# Redesigning a minibinder against a bacterial glyoxalase

The starting design is a 75-residue minibinder built from helices and strands. It has no reliably predicted position on its target, a bacterial glyoxalase, so none of its residues can be assigned a contact. All structures and binding effects described here are inferred by computation, not observed.

Target sequence: MTEKKRPSKSHVAFEAKNKKQVDAWYKAALKAGAKDNGGPGYRTEYWPGYYAAFVYDPDGHNIEVVWWDYSKVAKKRK

Starting binder sequence: SNLVESIERRLRLFPGVIEGVDEELIRLVLRRFREGVRRGEKFFSFTVRSSSGTIFEAFVNLENYNYLRIRVIAQ

The predicted pose of the binder on its target:
């Protein structure tokens, strides 16, 4: 019997306290042998203050560190 | 089970890179994560305390993605 196979899309994210932690984590991850999957920067397509960096783990899966910059989302956000 | 193994491998890349994240914390997170999965929960959260006293919150969303997010909520 063959189960329907879907690629397991999995995402482990760690929430940083500030922008500097995202930048530092990314640099450290690359030094430790992770592969680049998107350097530190805002990802406004996700959320206006979504500041994140991404690497691939040794198995090619996504690892992310994200900072939620609430200063980009005022309470009168359009 | 391959979901749990995938999450475990990725979590084990944080010890020594993120302050306050050690092997004991990873074991606690995985234990709580596995419990939720076994209960069939698709959205759940939990807190764990590291050996250094740091409190972490984990948020799990298995509805659309196999997603686990961890943040520090107290040190």

Each design is made from the best one so far, called the baseline, and compared with it. Mutations always belong to the binder, and target residues are identified as such.

## R9H and I70W

This design replaces R9 in the first helix with histidine and I70 in the third strand with tryptophan. The variant is predicted to be a weaker binder than the baseline. It has no dependable pose either, so contacts cannot explain the difference, and both mutations are dropped.

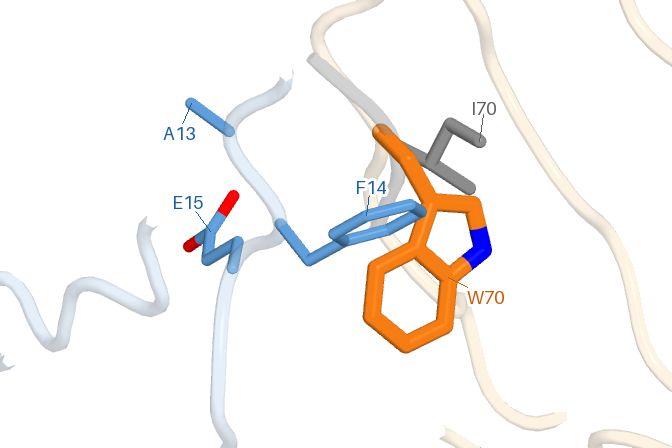
I70W beside target A13, F14 and E15, with the old side chain gray, the new one orange and the target residues blue. Only one of the repeated predictions is pictured each time, with dashes for its possible hydrogen bonds; the description keeps to bonds found in a majority of the models.

## V21L, Y67H and L68Q

V21L enlarges a loop residue, while Y67H and L68Q make the third strand more polar. The predicted effect on binding is unfavorable. The binder's placement remains uncertain, and no single mutation can be blamed. The starting design stays the baseline.

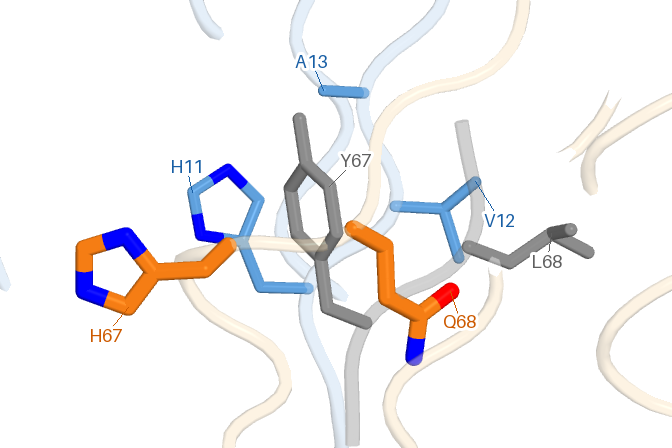
L68Q and Y67H near target H11, V12 and A13.

## I7W, Y67L and I70D

Here the first helix gains a tryptophan, and the third strand a leucine and an aspartate. Computed affinity after these mutations stands below that of the baseline. With no trustworthy interface to inspect, the cause is unknown, and all three are discarded.

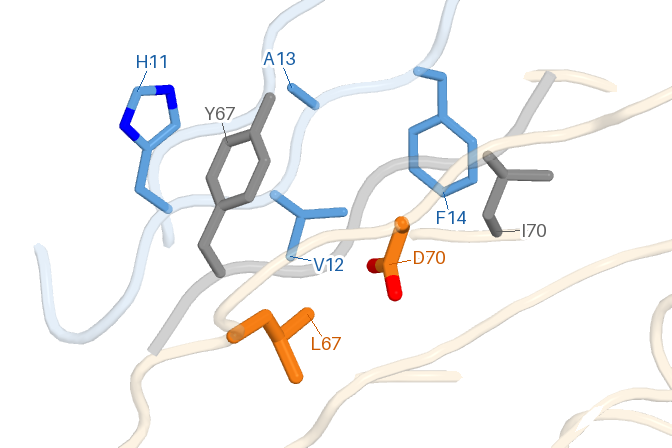
I70D and Y67L alongside target H11, V12, A13 and F14.

## L13F

L13, in the first helix and without assigned contacts, becomes phenylalanine. The mutation is predicted to enhance affinity, and the variant becomes the baseline.

The binder now takes a well-defined position. F13 nestles among target A29, A32, A34, P58 and I63, and its backbone hydrogen-bonds to target W25. The binder's third strand pairs with the target backbone at H11, A13 and E15. The broad ring probably fills the nonpolar pocket better than leucine, anchoring the whole arrangement.

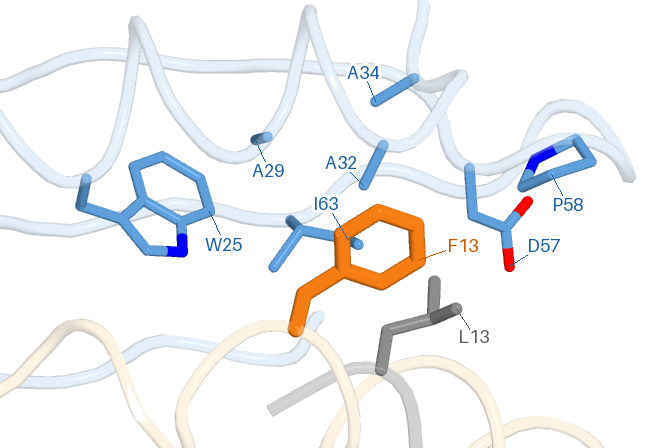
L13F among target W25, A29, A32, A34, P58 and I63.

## R71Q

R71, in the third strand, lies against target E15 and forms a salt bridge with it. Substituting glutamine pushes predicted binding downward. The pose becomes uncertain, which suggests that the charge pair helps hold this baseline in place. Arginine is retained.

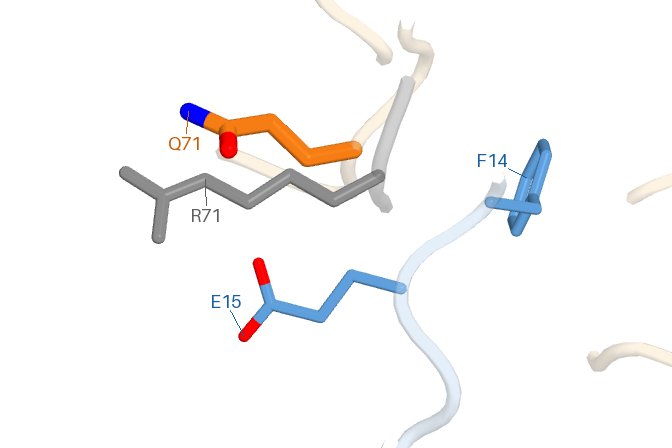
R71Q next to target F14 and E15.

## F13W, F56M and L68F

F13 occupies the nonpolar pocket, F56 in the second strand touches target F14, and L68 pairs with the backbone of target H11 and A13. With all three replaced, the variant is no different from the baseline in predicted binding, or nearly so, and is not adopted.

W13 fits the same pocket but lacks the hydrogen bond to target W25. M56 makes no consistent contact, F68 keeps the strand pairing, and binder F14 loses touch with target V12. The pocket appears to tolerate a larger ring, although opposing effects could be cancelling.

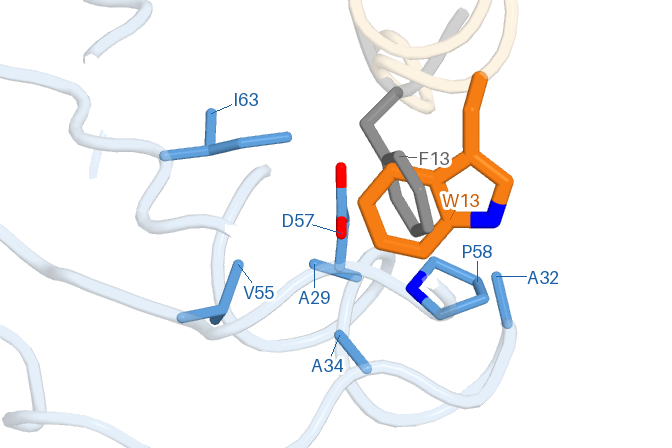
F13W among target A29, A32, A34, D57, P58 and I63.

## R10N, Y65E and L68Y

R10, in the first helix, hydrogen-bonds to target S10 and N62 and rests against target V12, D57, H61 and I63. Loop residue Y65 grazes target K9, and L68 takes part in the strand pairing. The computed effect of replacing all three is unfavorable for binding, so the baseline stands.

No reliable pose remains. Asparagine may be too short to reach arginine's partners, but either accompanying mutation could also be responsible.

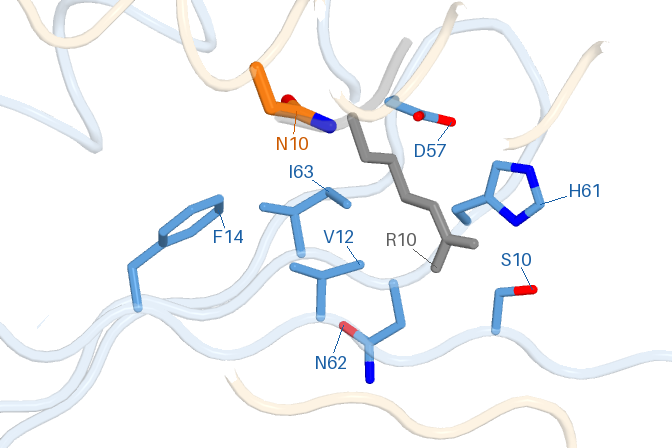
R10N with target S10, V12, D57, H61, N62 and I63.

## I18M, N66A and I70G

Loop residue I18 touches target F14 and W25. In the third strand, N66 and I70 pair with the target backbone and lean on target S10 and F14, respectively. Predicted affinity after the three mutations stands above that of the baseline, and all are carried forward.

M18 reaches target A16, W25 and V65. A66 and G70 keep their backbone hydrogen bonds but give up their packing, while binder L11 gains contact with target F14. Less bulk on the strand may let the binder settle more snugly, though this design cannot apportion the credit.

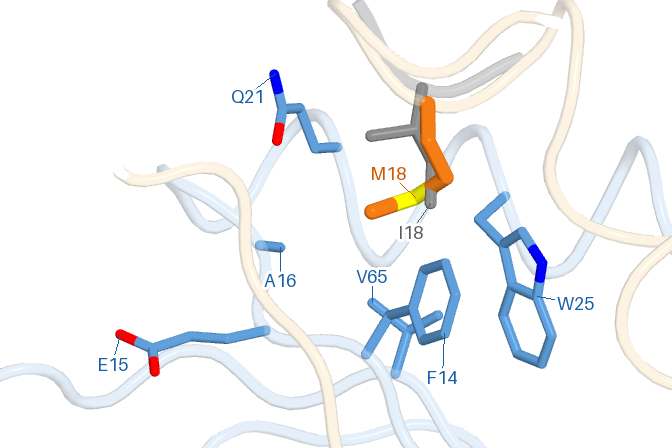
I18M near target F14, A16, W25 and V65.

## F14S

The binder's F14, in the loop after the first helix, lies on a hydrophobic patch of target V12, F14, W25, I63 and V65. Its replacement by serine is predicted to lower affinity and is not kept.

S14 touches only target F14. Although a few contacts form elsewhere, binder F13 loses its hydrogen bond to target W25, and binder M18 no longer lies against that residue. A small polar side chain probably leaves the patch poorly covered.

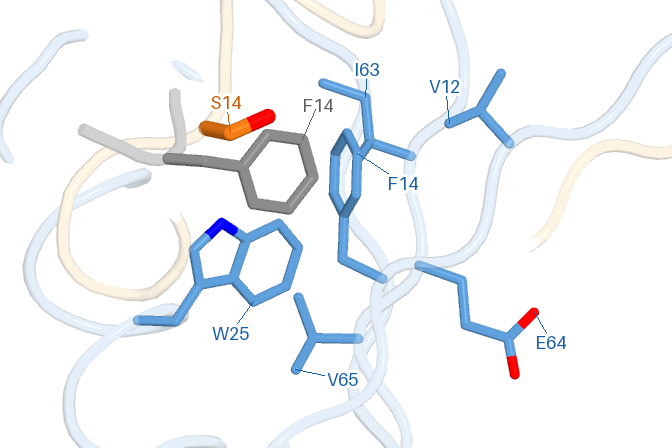
F14S facing target V12, F14, W25, I63 and V65.

## F13V, F14L and F56L

Three aromatic residues become aliphatic: F13 in the pocket, F14 on the hydrophobic patch, and F56 against target F14. Together the mutations push modelled binding sharply downward, and none is kept. The binder no longer has a definite placement, plausibly because too much buried surface is lost, but the individual contributions are unresolved.

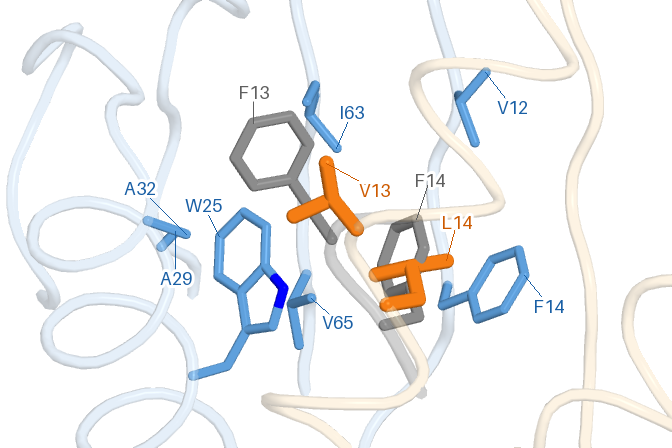
F13V and F14L, overlaid on the baseline's pose, with target V12, F14, W25, A29, A32, I63 and V65.

## F13I

This design changes only F13, whose ring contacts target A29, A32, A34, D57, P58 and I63. The isoleucine variant is predicted to be a much weaker binder than the baseline. Its pose is unreliable, suggesting that hydrophobicity alone is insufficient and that a short, branched side chain cannot fill the pocket. F13 stays.

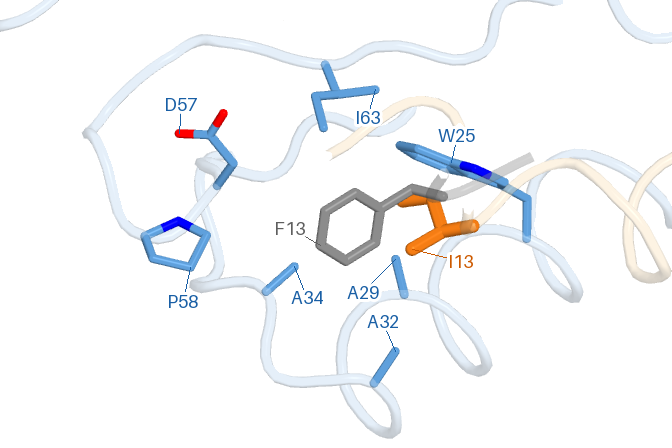
I13 in place of F13, beside target W25, A29, A32, A34, P58 and I63.

## F13L

The same pocket residue now returns to its original leucine. The expected effect on binding is strongly unfavorable, and phenylalanine is again retained. The defined pose disappears here too. Because leucine suits helices well, the likelier explanation for both results is the missing ring's size and flat shape.

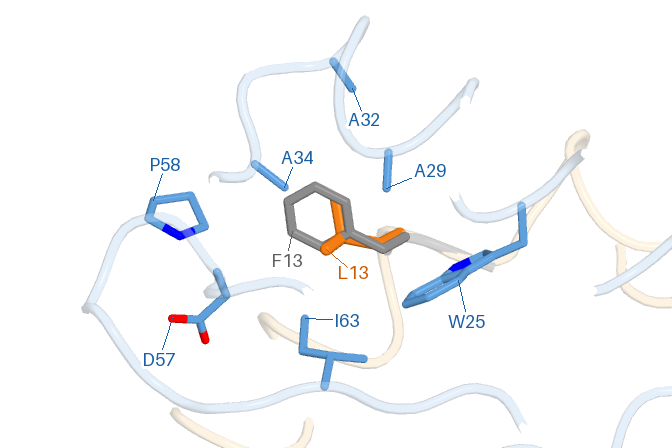
F13L surrounded by target W25, A29, A32, A34, P58 and I63.

## R10Q

R10, which hydrogen-bonds to target S10 and N62 and lies against target D57 among others, becomes glutamine. Computed affinity now stands above that of the baseline, and Q10 is carried forward.

Q10 keeps a hydrogen bond to target S10, adds one to the backbone of target V12, and still touches target H61 and I63. Binder Y65 and L68 gain contacts with target H11 and V12, respectively. The site apparently needs no positive charge, and a more compact polar residue may let the neighboring strand fit better.

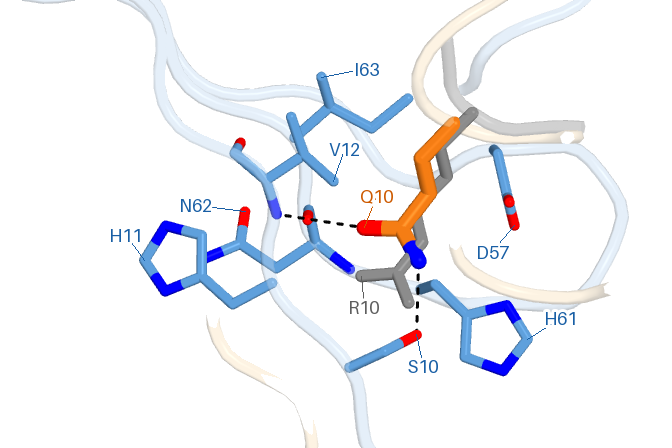
R10Q with target S10, V12, D57, H61, N62 and I63.

## A66N

A66 pairs with the backbone of target K9 and H11 and touches target S10. Restoring asparagine is predicted to roughly preserve affinity, so the baseline keeps alanine.

N66 engages the same target residues. Elsewhere, binder R69 gains a salt bridge to target E15, while binder I7, F13 and V17 each lose an interaction. These changes may offset one another, and position 66 seems to work mainly through its backbone.

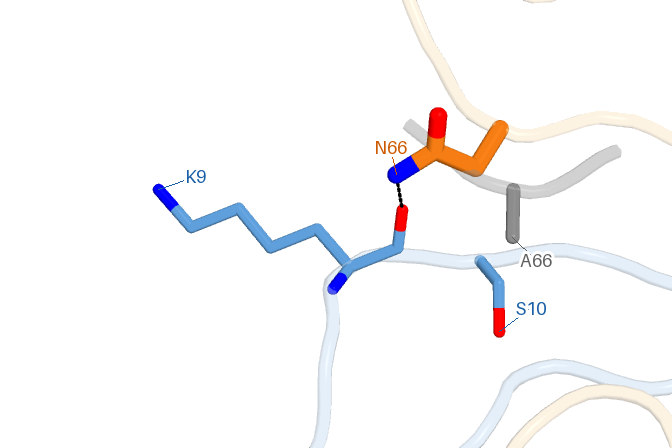
A66N beside target K9 and S10.

## G70I

G70 forms backbone hydrogen bonds with target A13 and E15. Returning it to isoleucine drives predicted binding steeply downward, so glycine stays.

I70 loses those bonds and only brushes target E15. The whole binder shifts, pulling Q10 away from its contacts with target S10, V12 and H61. Isoleucine supports the pairing in an earlier baseline, so its bulk seems to conflict with the present fit in particular. The result suggests that I70G contributes to the gain seen when it arrives with I18M and N66A.

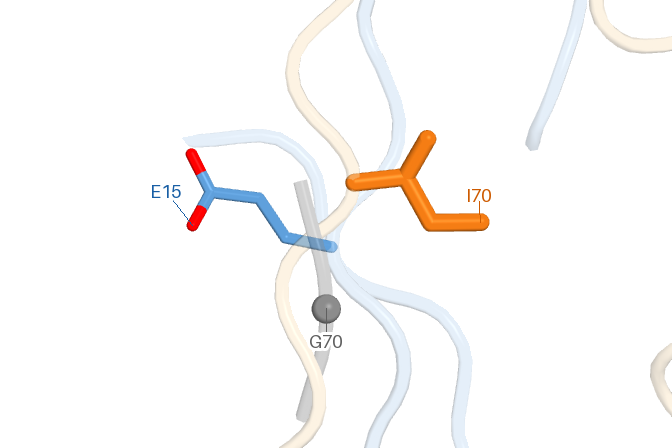
G70I near target E15, with the baseline binder superimposed on the new pose.

## F14L

Binder F14, which spans target V12, F14, W25, I63 and V65, becomes leucine with no accompanying mutation. This variant is modelled as a far weaker binder than the baseline and is set aside.

Like serine, leucine reaches only target F14. Binder L11 also loses that partner, and binder F13 loses its hydrogen bond to target W25. The ring probably both covers the patch and helps position its neighbors.

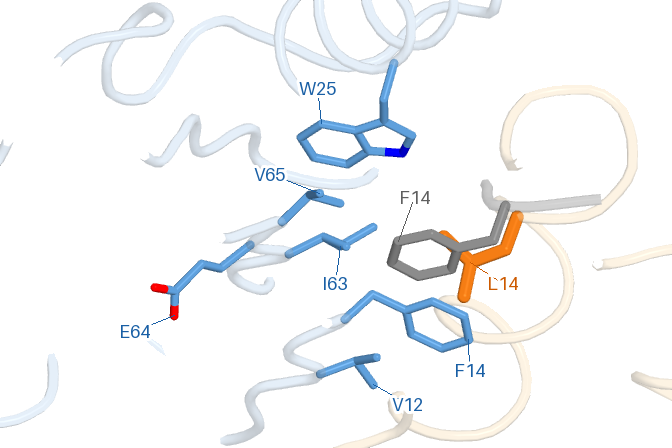
F14L facing target V12, F14, W25, I63 and V65.

## M18I and Y65F

Two loop residues change: M18, which touches target A16, W25 and V65, and Y65, which lies along target K9, S10 and H11. The predicted effect is favorable for binding, and both mutations are kept.

I18, the original residue, retains target W25 and V65, while F65 touches only target K9. Binder R71 also loses its salt bridge to target E15. These sparser contacts do not explain the gain, and neither mutation can be credited alone.

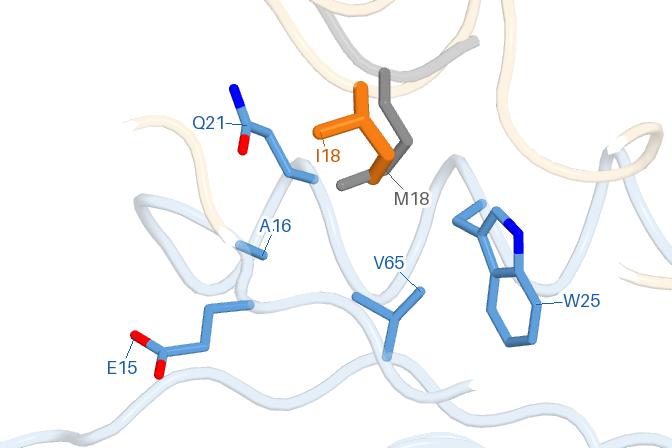
M18I near target A16, Q21, W25 and V65.

## The design with R10Q, L13F, Y65F, N66A and I70G

This last baseline is the best design overall. It has a confidently modelled interface and is predicted to bind far better than the starting design.

Final binder sequence: SNLVESIERQLRFFPGVIEGVDEELIRLVLRRFREGVRRGEKFFSFTVRSSSGTIFEAFVNLENFAYLRGRVIAQ

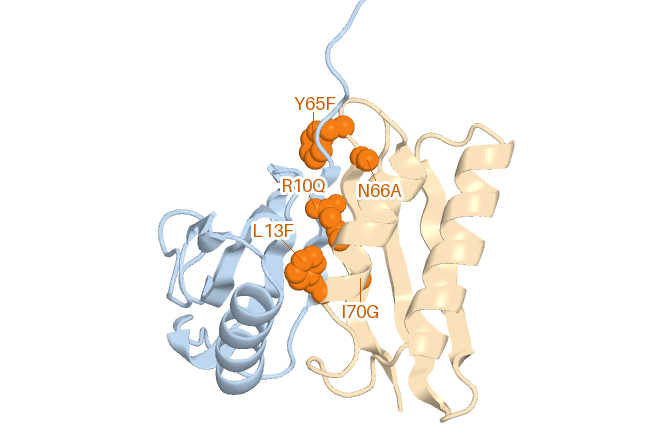
The whole final complex, with the target pale blue, the binder pale orange and the side chains that differ from the start as orange spheres.

## What this target wants from a binder

The predictions favor two adjacent aromatic anchors. Binder F13 fills the pocket lined by target A29, A32, A34, P58 and I63, and binder F14 covers target V12, F14, W25, I63 and V65. Tryptophan may be tolerated at position 13, though it is tested only in combination. Nonpolar binder residues L11, V17, I18, V21, I26 and F56 extend the cover around target F14 and W25.

The models also favor backbone pairing between binder positions 66, 68 and 70 and the target stretch from K9 to E15. Glycine is preferred at 70, whereas 66 accepts alanine or asparagine. At binder position 10, glutamine, which both packs and hydrogen-bonds, is preferred to arginine. At 71, arginine beside target E15 fares better than glutamine, although the final model lacks their salt bridge.

The changes to avoid, on these predictions, are aliphatic replacements for either anchor, a small polar residue at binder position 14, and a bulky, branched side chain at binder position 70.